Designing an antibody Fv against Ruthgordonvirinae Cro protein

The binder covers a largely helical face of Cro protein from Ruthgordonvirinae, where aromatic and aliphatic side chains lie among arginines and other polar residues. All structures and outcomes here are computed, so experiments might show different effects on binding.

Target: MQHGKPAILRVNQDAVRQGMKRKRIPNFDVLAERLSVSRATIYRTVTGSDTPNPAVLAGLHLWLGIPWTRLLVAEDPNVDTASERLAS

Starting Fv: VH: QVQLVQSGGEVKKPGASVKVSCKASGYTNTDYLDSWVRQAPGQGLEWMGWIPDGGYDKNYEQKFQGRVTMTTDTSTGTAYMELRSLTSDDTAVYYCARRPFFFFFSIGDDDGPVWGQGTTVTVSS VL: DIQLTQSPDSLAVSLGERATINCKSSQSLRRRNSQTSDLAWYQQKPGQPPKLLIYWGSTRASGVPDRFSGSGSGTDFTLTISSLQAEDVAVYYCQQFVSNPWTFGGGTKVDIK

This is the structural model for those sequences.
């Protein structure tokens, strides 16, 4: 049964950055206000520190206009490739 | 362009604490992370930890866990690193470095990381 | 932890000649579905903080002269200074940004012969 670990959902950080630029959102404080979530919740979702928060994902899609296929990345943990982009 | 200016060098006795400040001299108008790195005499660079702007989700390297506190004051653009229970092994130059959050994740016009000038901490009896 | 091993420990090169610095990683630094790797090169001159030269294995940071280039992928990386200048005397460090803790190589000291 156990052949490998389940897939991991990640956020495409470049898509988030480009969406923020398109909507003239300068930082996570302004984004947090726009999405009605805390700055910390955005940070954790974008960095992959926690499982992506559904409210943040919905807000990024709806308010930044990021298509789901651009925003969401499925990561295969059975491939020995690190995908962490930030110090955590 | 942001410049980081650190507090002056300090001489400490074993068991004391040191708090190093790192003040930005320009505006950072994007999300950023401040890192602290040290370098013992004649040695290489060692990461101590990271703190994003706003102070959420601090990350300390395991060997410093329990002895280090990193904070930020976003109103002044100043980062702080306090290291407690000093020993002679903590004698080093301590650097702060500021990196735009998206620098490594997006090709764009973000400025690269900037480094402070370093703060020498000497621990001797 | 990802270990980075630099070679050589020190290097003496005549002015105008090529300097070559190697960095080997204990694990692949390759970014998934990309030809880039999560590796950076820093220059540290005596009495100064480190300065970023290269990131993503081969991308030159803003303001860095064209004589500096990075190459390699996966686990084997090279920093090349195509024509050494007097101001290039420094210690050079590779650094991975794949996973926490981020780690540095041991450094390579470059001097003029």
């Amino acid at each position: 049964m156990q052949h490998g670990k389940p897939a991991i959902l990640r956020v495409n950080q470049d898509a988030v950055r480009q969406g923020m630029k398109r909507k003239r959102i300068p930082n996570f404080d302004v984004l947090a206000e726009r999405l009605s979530v805390s700055r910390a919740t955005i940070y954790r979702t974008v960095t992959g520190s926690d499982t992506p928060n559904p409210a943040v994902l919905a807000g990024l899609h709806l308010w930044l206009g990021i298509p789901w296929t651009r925003l969401l990345v499925a990561e295969d943990p059975n491939v020995d490739t690190a995908s962490e982009r930030l110090a955590s | 362009q942001v410049q980081l200016v650190q507090s002056g060098g300090e001489v400490k006795k074993p068991g004391a604490s040191v708090k190093v400040s790192c003040k930005a001299s320009g505006y950072t108008n994007t999300d950023y992370l401040d890192s602290w790195v040290r370098q013992a005499p004649g040695q290489g660079l060692e990461w101590m930890g990271w703190i994003p702007d706003g102070g959420y989700d601090k990350n300390y390297e395991q060997k410093f866990q329990g002895r280090v506190t990193m904070t930020t004051d976003t109103s002044t653009g100043t980062a702080y690193m306090e290291l407690r229970s000093l020993t002679s092994d903590d004698t080093a130059v301590y650097y702060c470095a500021r990196r735009p959050f998206f620098f490594f994740f997006s090709i764009g016009d973000d400025d690269g990381p900037v480094w402070g000038q370093g703060t020498t901490v000497t621990v001797s009896s | 932890d990802i270990q980075l091993t630099q070679s050589p420990d020190s290097l003496a090169v005549s002015l105008g000649e090529r300097a070559t610095i190697n960095c080997k990683s204990s694990q692949s630094l390759r970014r998934r579905n990309s030809q880039t790797s999560d590796l950076a090169w820093y220059q540290q001159k005596p009495g100064q903080p480190p300065k970023l030269l290269i990131y993503w294995g081969s991308t030159r940071a803003s303001g860095v002269p064209d004589r500096f280039s990075g190459s390699g992928s996966g686990t084997d990386f090279t920093l090349t200074i195509s024509s050494l200048q007097a101001e290039d005397v420094a210690v050079y460090y590779c650094q991975q940004f794949v996973s926490n803790p981020w780690t540095f190589g041991g450094g390579t000291k470059v001097d003029i012969k």

Numbering is sequential along each chain. Antibody residues are marked heavy or light, and all others belong to the target. Each round makes one or two replacements in the parent, the best design so far, and is compared with it.

1. What does heavy F101R do in CDR-H3? Result: the variant is a far poorer predicted binder, and the parent stays. Heavy Phe101 rests against Phe28, Tyr43, Val46 and Thr47, whereas the arginine variant cannot be placed reliably. This mostly nonpolar patch probably offers a charged side chain little in return for shedding its water.

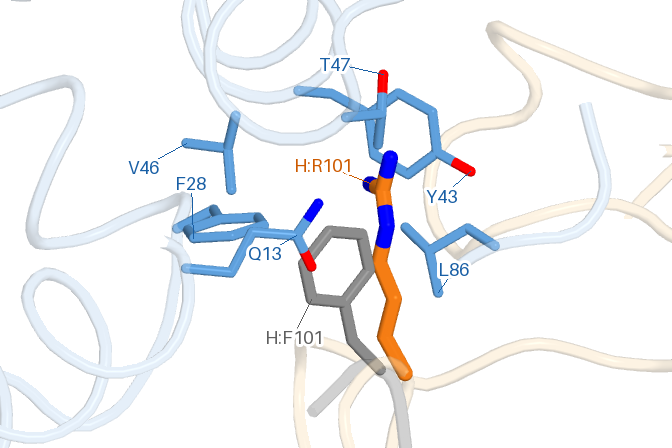
Heavy F101R overlaid near Phe28, Tyr43, Val46 and Thr47, with the old side chain gray, the new one orange and target residues blue. Dashes in these pictures mark polar contacts in a single prediction; only those that persist from model to model count as bonds in the text.

2. What follows from heavy D34I in CDR-H1 with light N33S in CDR-L1? Result: the pair gives a better predicted binder and becomes the parent. Neither position touches the target consistently, before or after, so the contacts do not explain the gain.

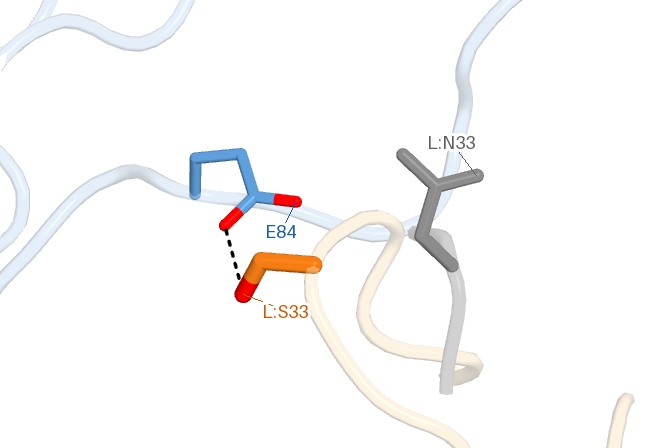
Light N33S in overlay, with target Glu84.

3. How does heavy P52G in CDR-H2 fare with heavy D110T in CDR-H3? Result: this is a far poorer predicted binder, and it is dropped. In the parent, heavy Pro52 leans on Tyr43 and heavy Asp110 forms a salt bridge with Arg17. The variant's placement is uncertain. Glycine removes a packing surface and threonine removes a charge, and either could be responsible.

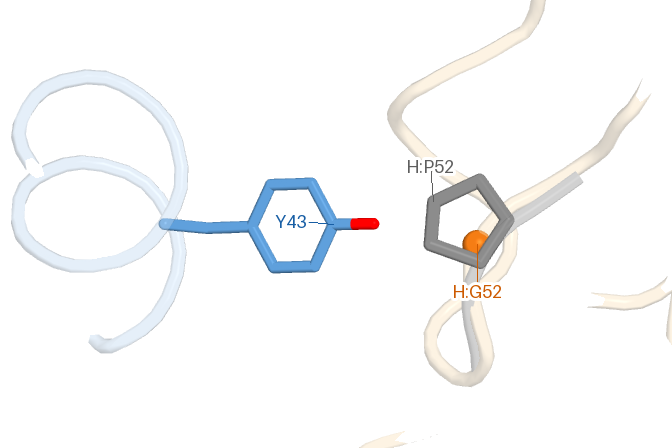
Heavy P52G overlaid beside Tyr43.

4. What happens with heavy F102M in CDR-H3? Result: a far poorer predicted binder emerges, so the parent stands. Heavy Phe102 nestles among Gln13, Val16, Arg17, Met20, Phe28 and Val46. With methionine, no dependable binding mode appears. Both side chains are hydrophobic, which suggests that the flat, rigid ring matters too.

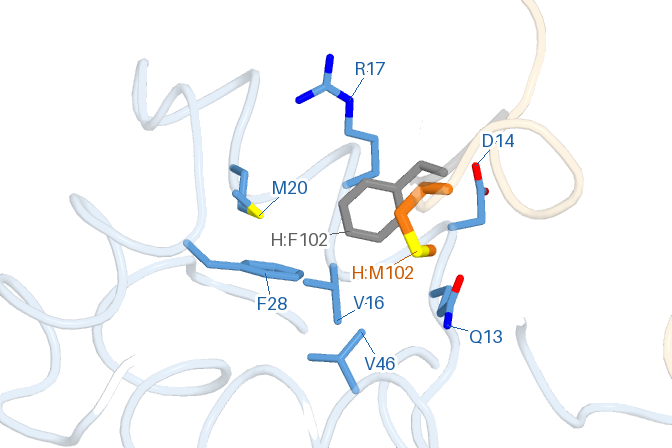
Heavy F102M overlaid among Gln13, Val16, Arg17, Met20, Phe28 and Val46.

5. What about heavy D31N in CDR-H1 with heavy S106Y in CDR-H3? Result: the variant is set aside as a far poorer predicted binder. Heavy Asp31 pairs with Arg39 and hydrogen-bonds to the Phe28 backbone, while heavy Ser106 hydrogen-bonds to Asp14 and Gln18. The new complex is unresolved. The lost charge, the added bulk or both may be to blame.

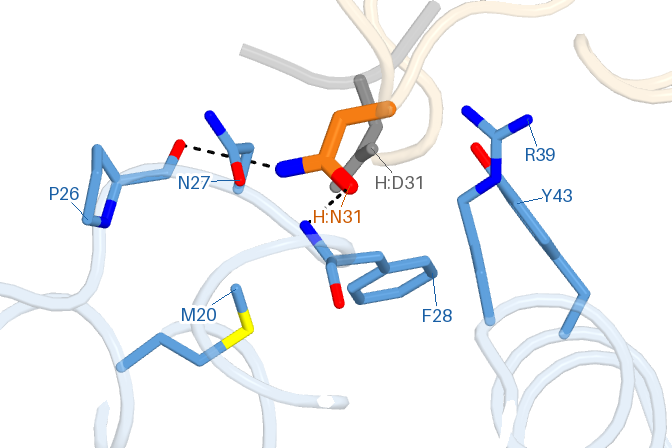
Heavy D31N with Asn27, Phe28, Arg39 and Tyr43.

6. How do heavy T30H in CDR-H1 and heavy F101M in CDR-H3 perform together? Result: they make a far poorer predicted binder and are not kept. Heavy Thr30 only grazes Arg17 and Pro26, whereas heavy Phe101 has a whole patch to cover. The variant has no trustworthy placement. Losing the ring is the likelier cause, in line with round 1, though histidine may contribute.

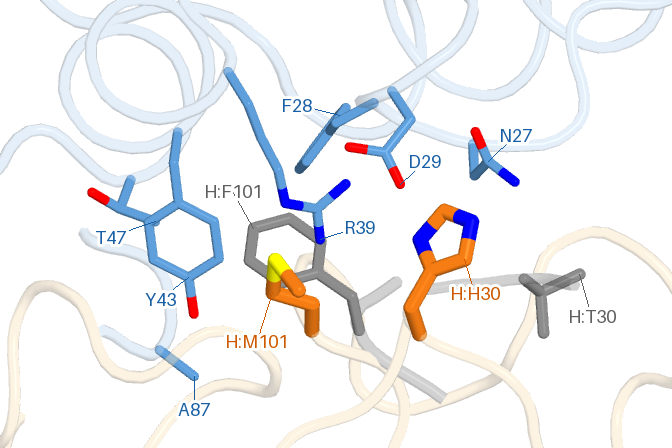
Heavy F101M and T30H overlaid near Asn27, Phe28, Tyr43 and Thr47.

7. What comes of heavy N59H in CDR-H2 with heavy F102D in CDR-H3? Result: the parent remains, since this is a far poorer predicted binder. Heavy Asn59 has no lasting target contact to lose, but aspartate puts a charge where heavy Phe102 meets Val16, Met20 and Phe28. That mismatch plausibly explains why the variant finds no clear orientation.

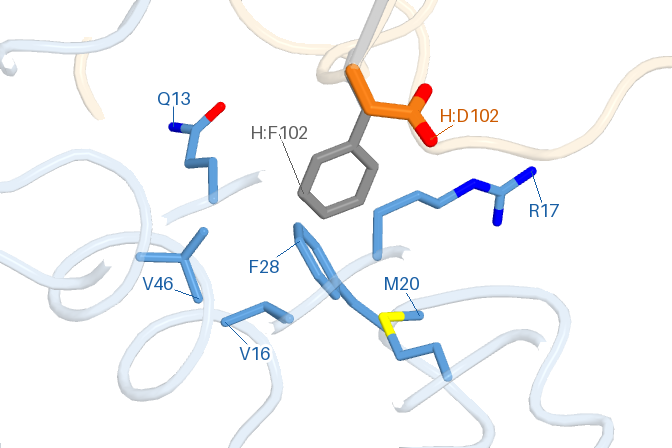
Heavy F102D overlaid near Val16, Arg17, Met20 and Phe28.

8. What is the effect of heavy N29T in CDR-H1 with light S28N in CDR-L1? Result: the variant is about as good a predicted binder as the parent, which stays. Heavy Thr29 keeps the backbone hydrogen bond to Asn27 but gives up packing on Pro26. Light Asn28 hydrogen-bonds to the Asp80 backbone, where serine merely brushes Thr81 and Ala82. More packing appears along the target's C-terminal end, while heavy Asp57 loses its bond to Ser49. The gains and losses may cancel.

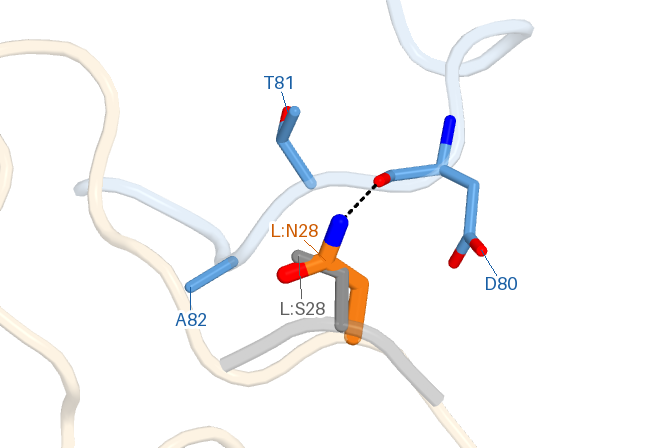
Light S28N with Asp80, Thr81 and Ala82.

9. How does heavy D109Q in CDR-H3 do with light R30Q in CDR-L1? Result: this far poorer predicted binder is discarded. Neutral heavy Gln109 loses the aspartate's salt bridge to Lys21, and heavy Asp57 lets go of Ser49. Light Gln30 only skims Ser83, where arginine has no regular contact. The broken charge pair is the likelier cause, but it is not tested alone.

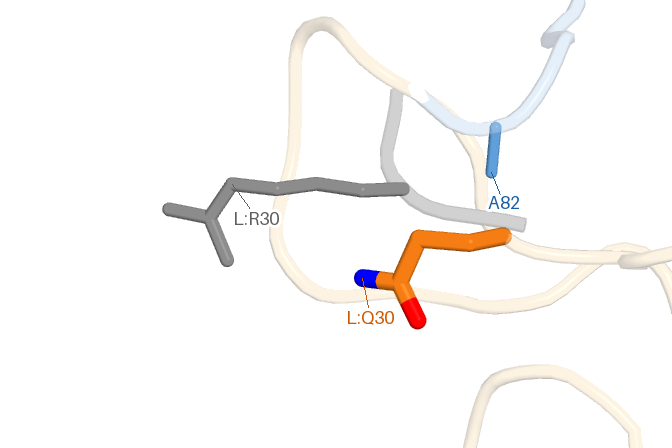
Light R30Q with Ala82.

10. What do heavy I107V in CDR-H3 and light R30F in CDR-L1 bring? Result: a better predicted binder takes over as parent. Heavy Val107 keeps the hydrogen bonds to Asp14 and Gln18, which use its backbone. Light Phe30 gains a backbone hydrogen bond to Ser83, and light Trp102 now lies against Ser88. Closer contact with the target's C-terminal end may help, though neither replacement can be credited alone.

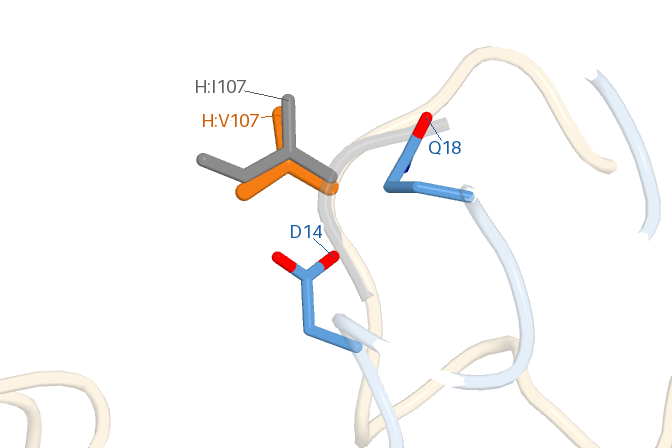
Heavy I107V with Asp14 and Gln18.

11. What does heavy P52T do in CDR-H2? Result: it yields a better predicted binder and is carried forward. Threonine packs against Tyr43 as proline does, but its neighbors adjust. Heavy Asn29 gains a hydrogen bond to Asn27 and heavy Asp31 one to Tyr43. Heavy Trp50 trades contact with Tyr43 for Thr47, and heavy Asp57 leaves Tyr43. Threonine may relax the loop while keeping a packing surface, which the glycine of round 3 lacks.

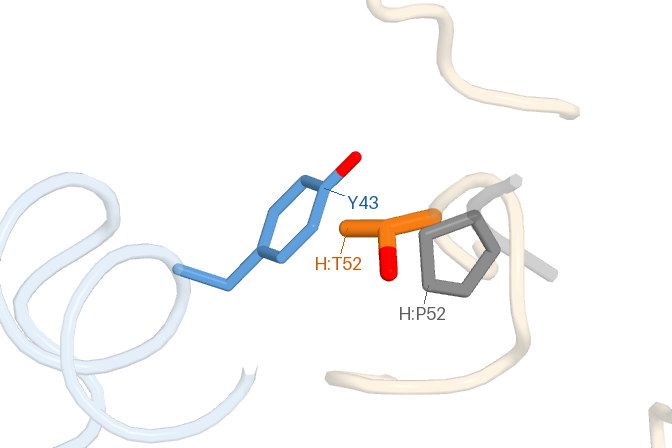
Heavy P52T beside Tyr43.

12. What happens when heavy F102M joins heavy D110Q, both in CDR-H3? Result: the combination is a far poorer predicted binder and goes no further. The ring of heavy Phe102 and the charge that pairs with Arg17 are both removed, and the complex cannot be modelled with confidence. Heavy F102M alone does similar harm in round 4, so little is learned about the glutamine.

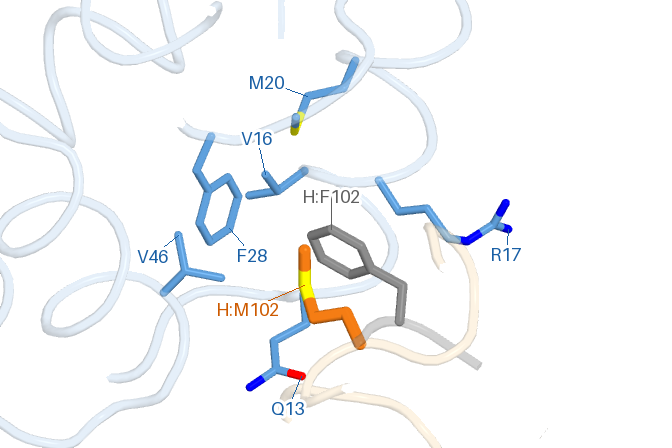
Heavy F102M among Val16, Arg17, Met20 and Phe28.

13. How does heavy D57Y in CDR-H2 fare with heavy F105H in CDR-H3? Result: the parent holds against a far poorer predicted binder. Heavy Asp57 forms a salt bridge with Arg44 and hydrogen bonds with Thr47 and Ser49. Heavy Phe105 rests on Gln13 and bonds backbone to backbone with Asp14. The variant's position is in doubt. Bulky, neutral tyrosine probably cannot reproduce the aspartate's network, although histidine may share the blame.

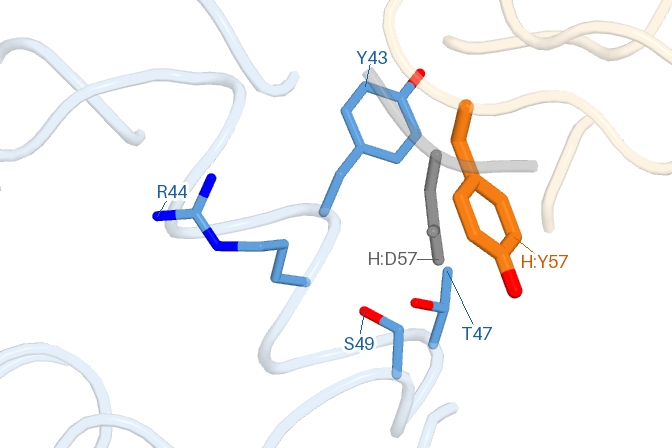
Heavy D57Y with Tyr43, Arg44, Thr47 and Ser49.

14. What about heavy F102W with heavy V107L, both in CDR-H3? Result: they produce a far poorer predicted binder, and the parent is unchanged. No reliable complex emerges. Heavy Val107 bonds through its backbone, which leucine could also do, so suspicion falls on tryptophan. It may be too large for the site between Val16, Met20 and Phe28.

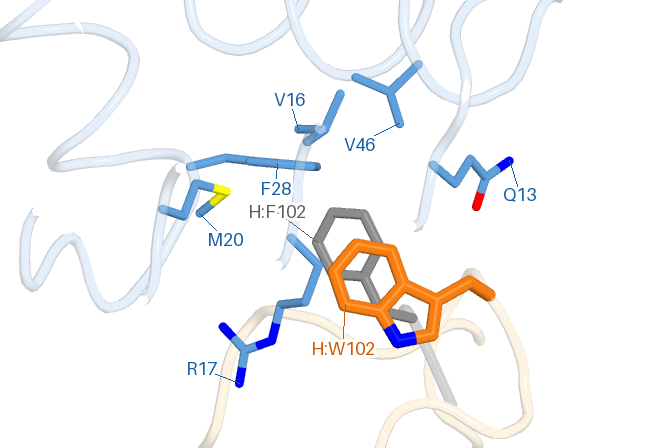
Heavy F102W overlaid near Val16, Met20, Phe28 and Val46.

15. What follows from heavy F105R and heavy S106Y, adjacent in CDR-H3? Result: the variant is a poorer predicted binder and is not adopted. Heavy Arg105 still touches Gln13 but loses the backbone bond to Asp14. Heavy Tyr106 spreads over Asp14, Arg17, Gln18 and Lys21 without serine's hydrogen bonds. Heavy Val107 also loses its bond to Gln18, heavy Asn29 one to Asn27, and heavy Tyr56 one to Arg39. The added packing, and salt bridges from heavy Asp31 and Asp53 to Arg39, apparently do not compensate.

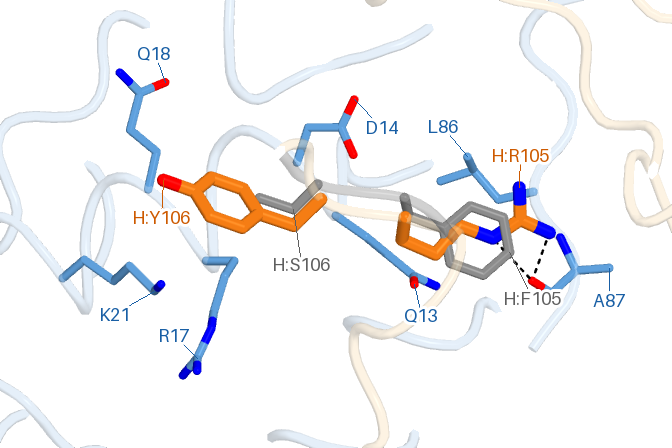
Heavy F105R and S106Y with Gln13, Asp14, Arg17, Gln18 and Lys21.

16. What does heavy Y56I do in CDR-H2? Result: it gives a far poorer predicted binder, and the parent is retained. Isoleucine still packs against Arg39, Ala40 and Tyr43, but the hydrogen bond to Arg39 disappears and the antibody shifts on the target. Heavy Asp31 and Asp53 gain salt bridges to Arg39 without rescuing it. Tyrosine's ring and hydroxyl probably help set the orientation.

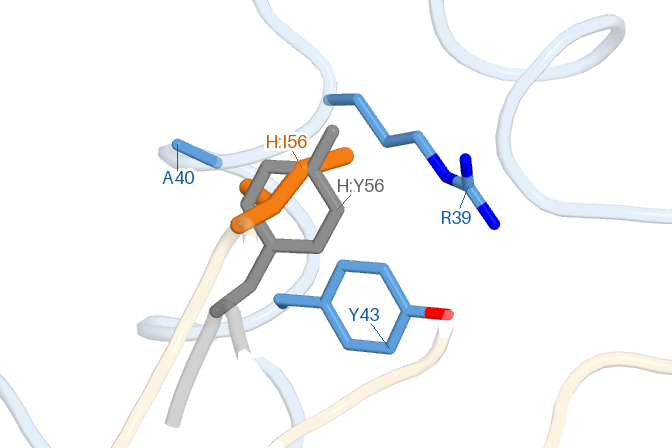
Heavy Y56I with Arg39, Ala40 and Tyr43.

The best design comes from round 11 and carries heavy D34I, P52T and I107V with light R30F and N33S. It is a far better predicted binder than the start, with a confidently modelled interface.

Final Fv: VH: QVQLVQSGGEVKKPGASVKVSCKASGYTNTDYLISWVRQAPGQGLEWMGWITDGGYDKNYEQKFQGRVTMTTDTSTGTAYMELRSLTSDDTAVYYCARRPFFFFFSVGDDDGPVWGQGTTVTVSS VL: DIQLTQSPDSLAVSLGERATINCKSSQSLFRRSSQTSDLAWYQQKPGQPPKLLIYWGSTRASGVPDRFSGSGSGTDFTLTISSLQAEDVAVYYCQQFVSNPWTFGGGTKVDIK

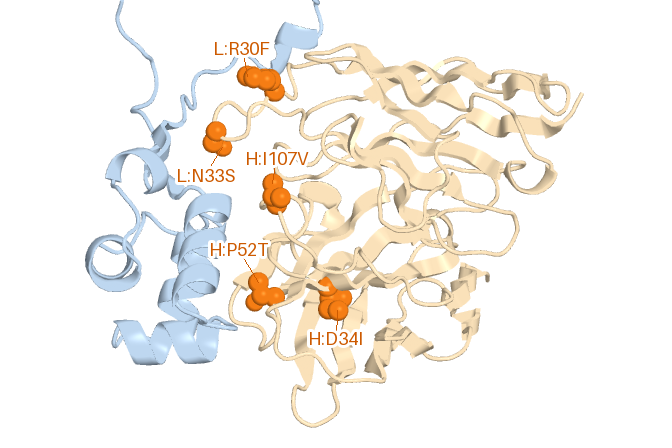
The final complex, with the target pale blue, the binder pale orange and side chains that differ from the start as orange spheres.

What does this target want? The predictions favor phenylalanine at heavy 101 and 102, covering the nonpolar surface around Val16, Met20, Phe28 and Val46. Nearby, they favor a small residue such as threonine at heavy 52 against Tyr43, and tyrosine at heavy 56 to pack and hydrogen-bond at Arg39.

With less certainty, because the evidence comes from paired replacements, they favor aspartate at heavy 31 by Phe28 and Tyr43, at heavy 57 facing Arg44 and at heavy 110 facing Arg17. Heavy Asp109 also seems worth keeping, although its Lys21 bridge is not among the final contacts. Heavy 105 to 107 should preserve their hydrogen bonds to Asp14 and Gln18, with a small polar serine in the middle.

The predictions argue against replacing the two central rings with charged, flexible or larger side chains, and against trading well-placed hydrogen bonds for packing alone.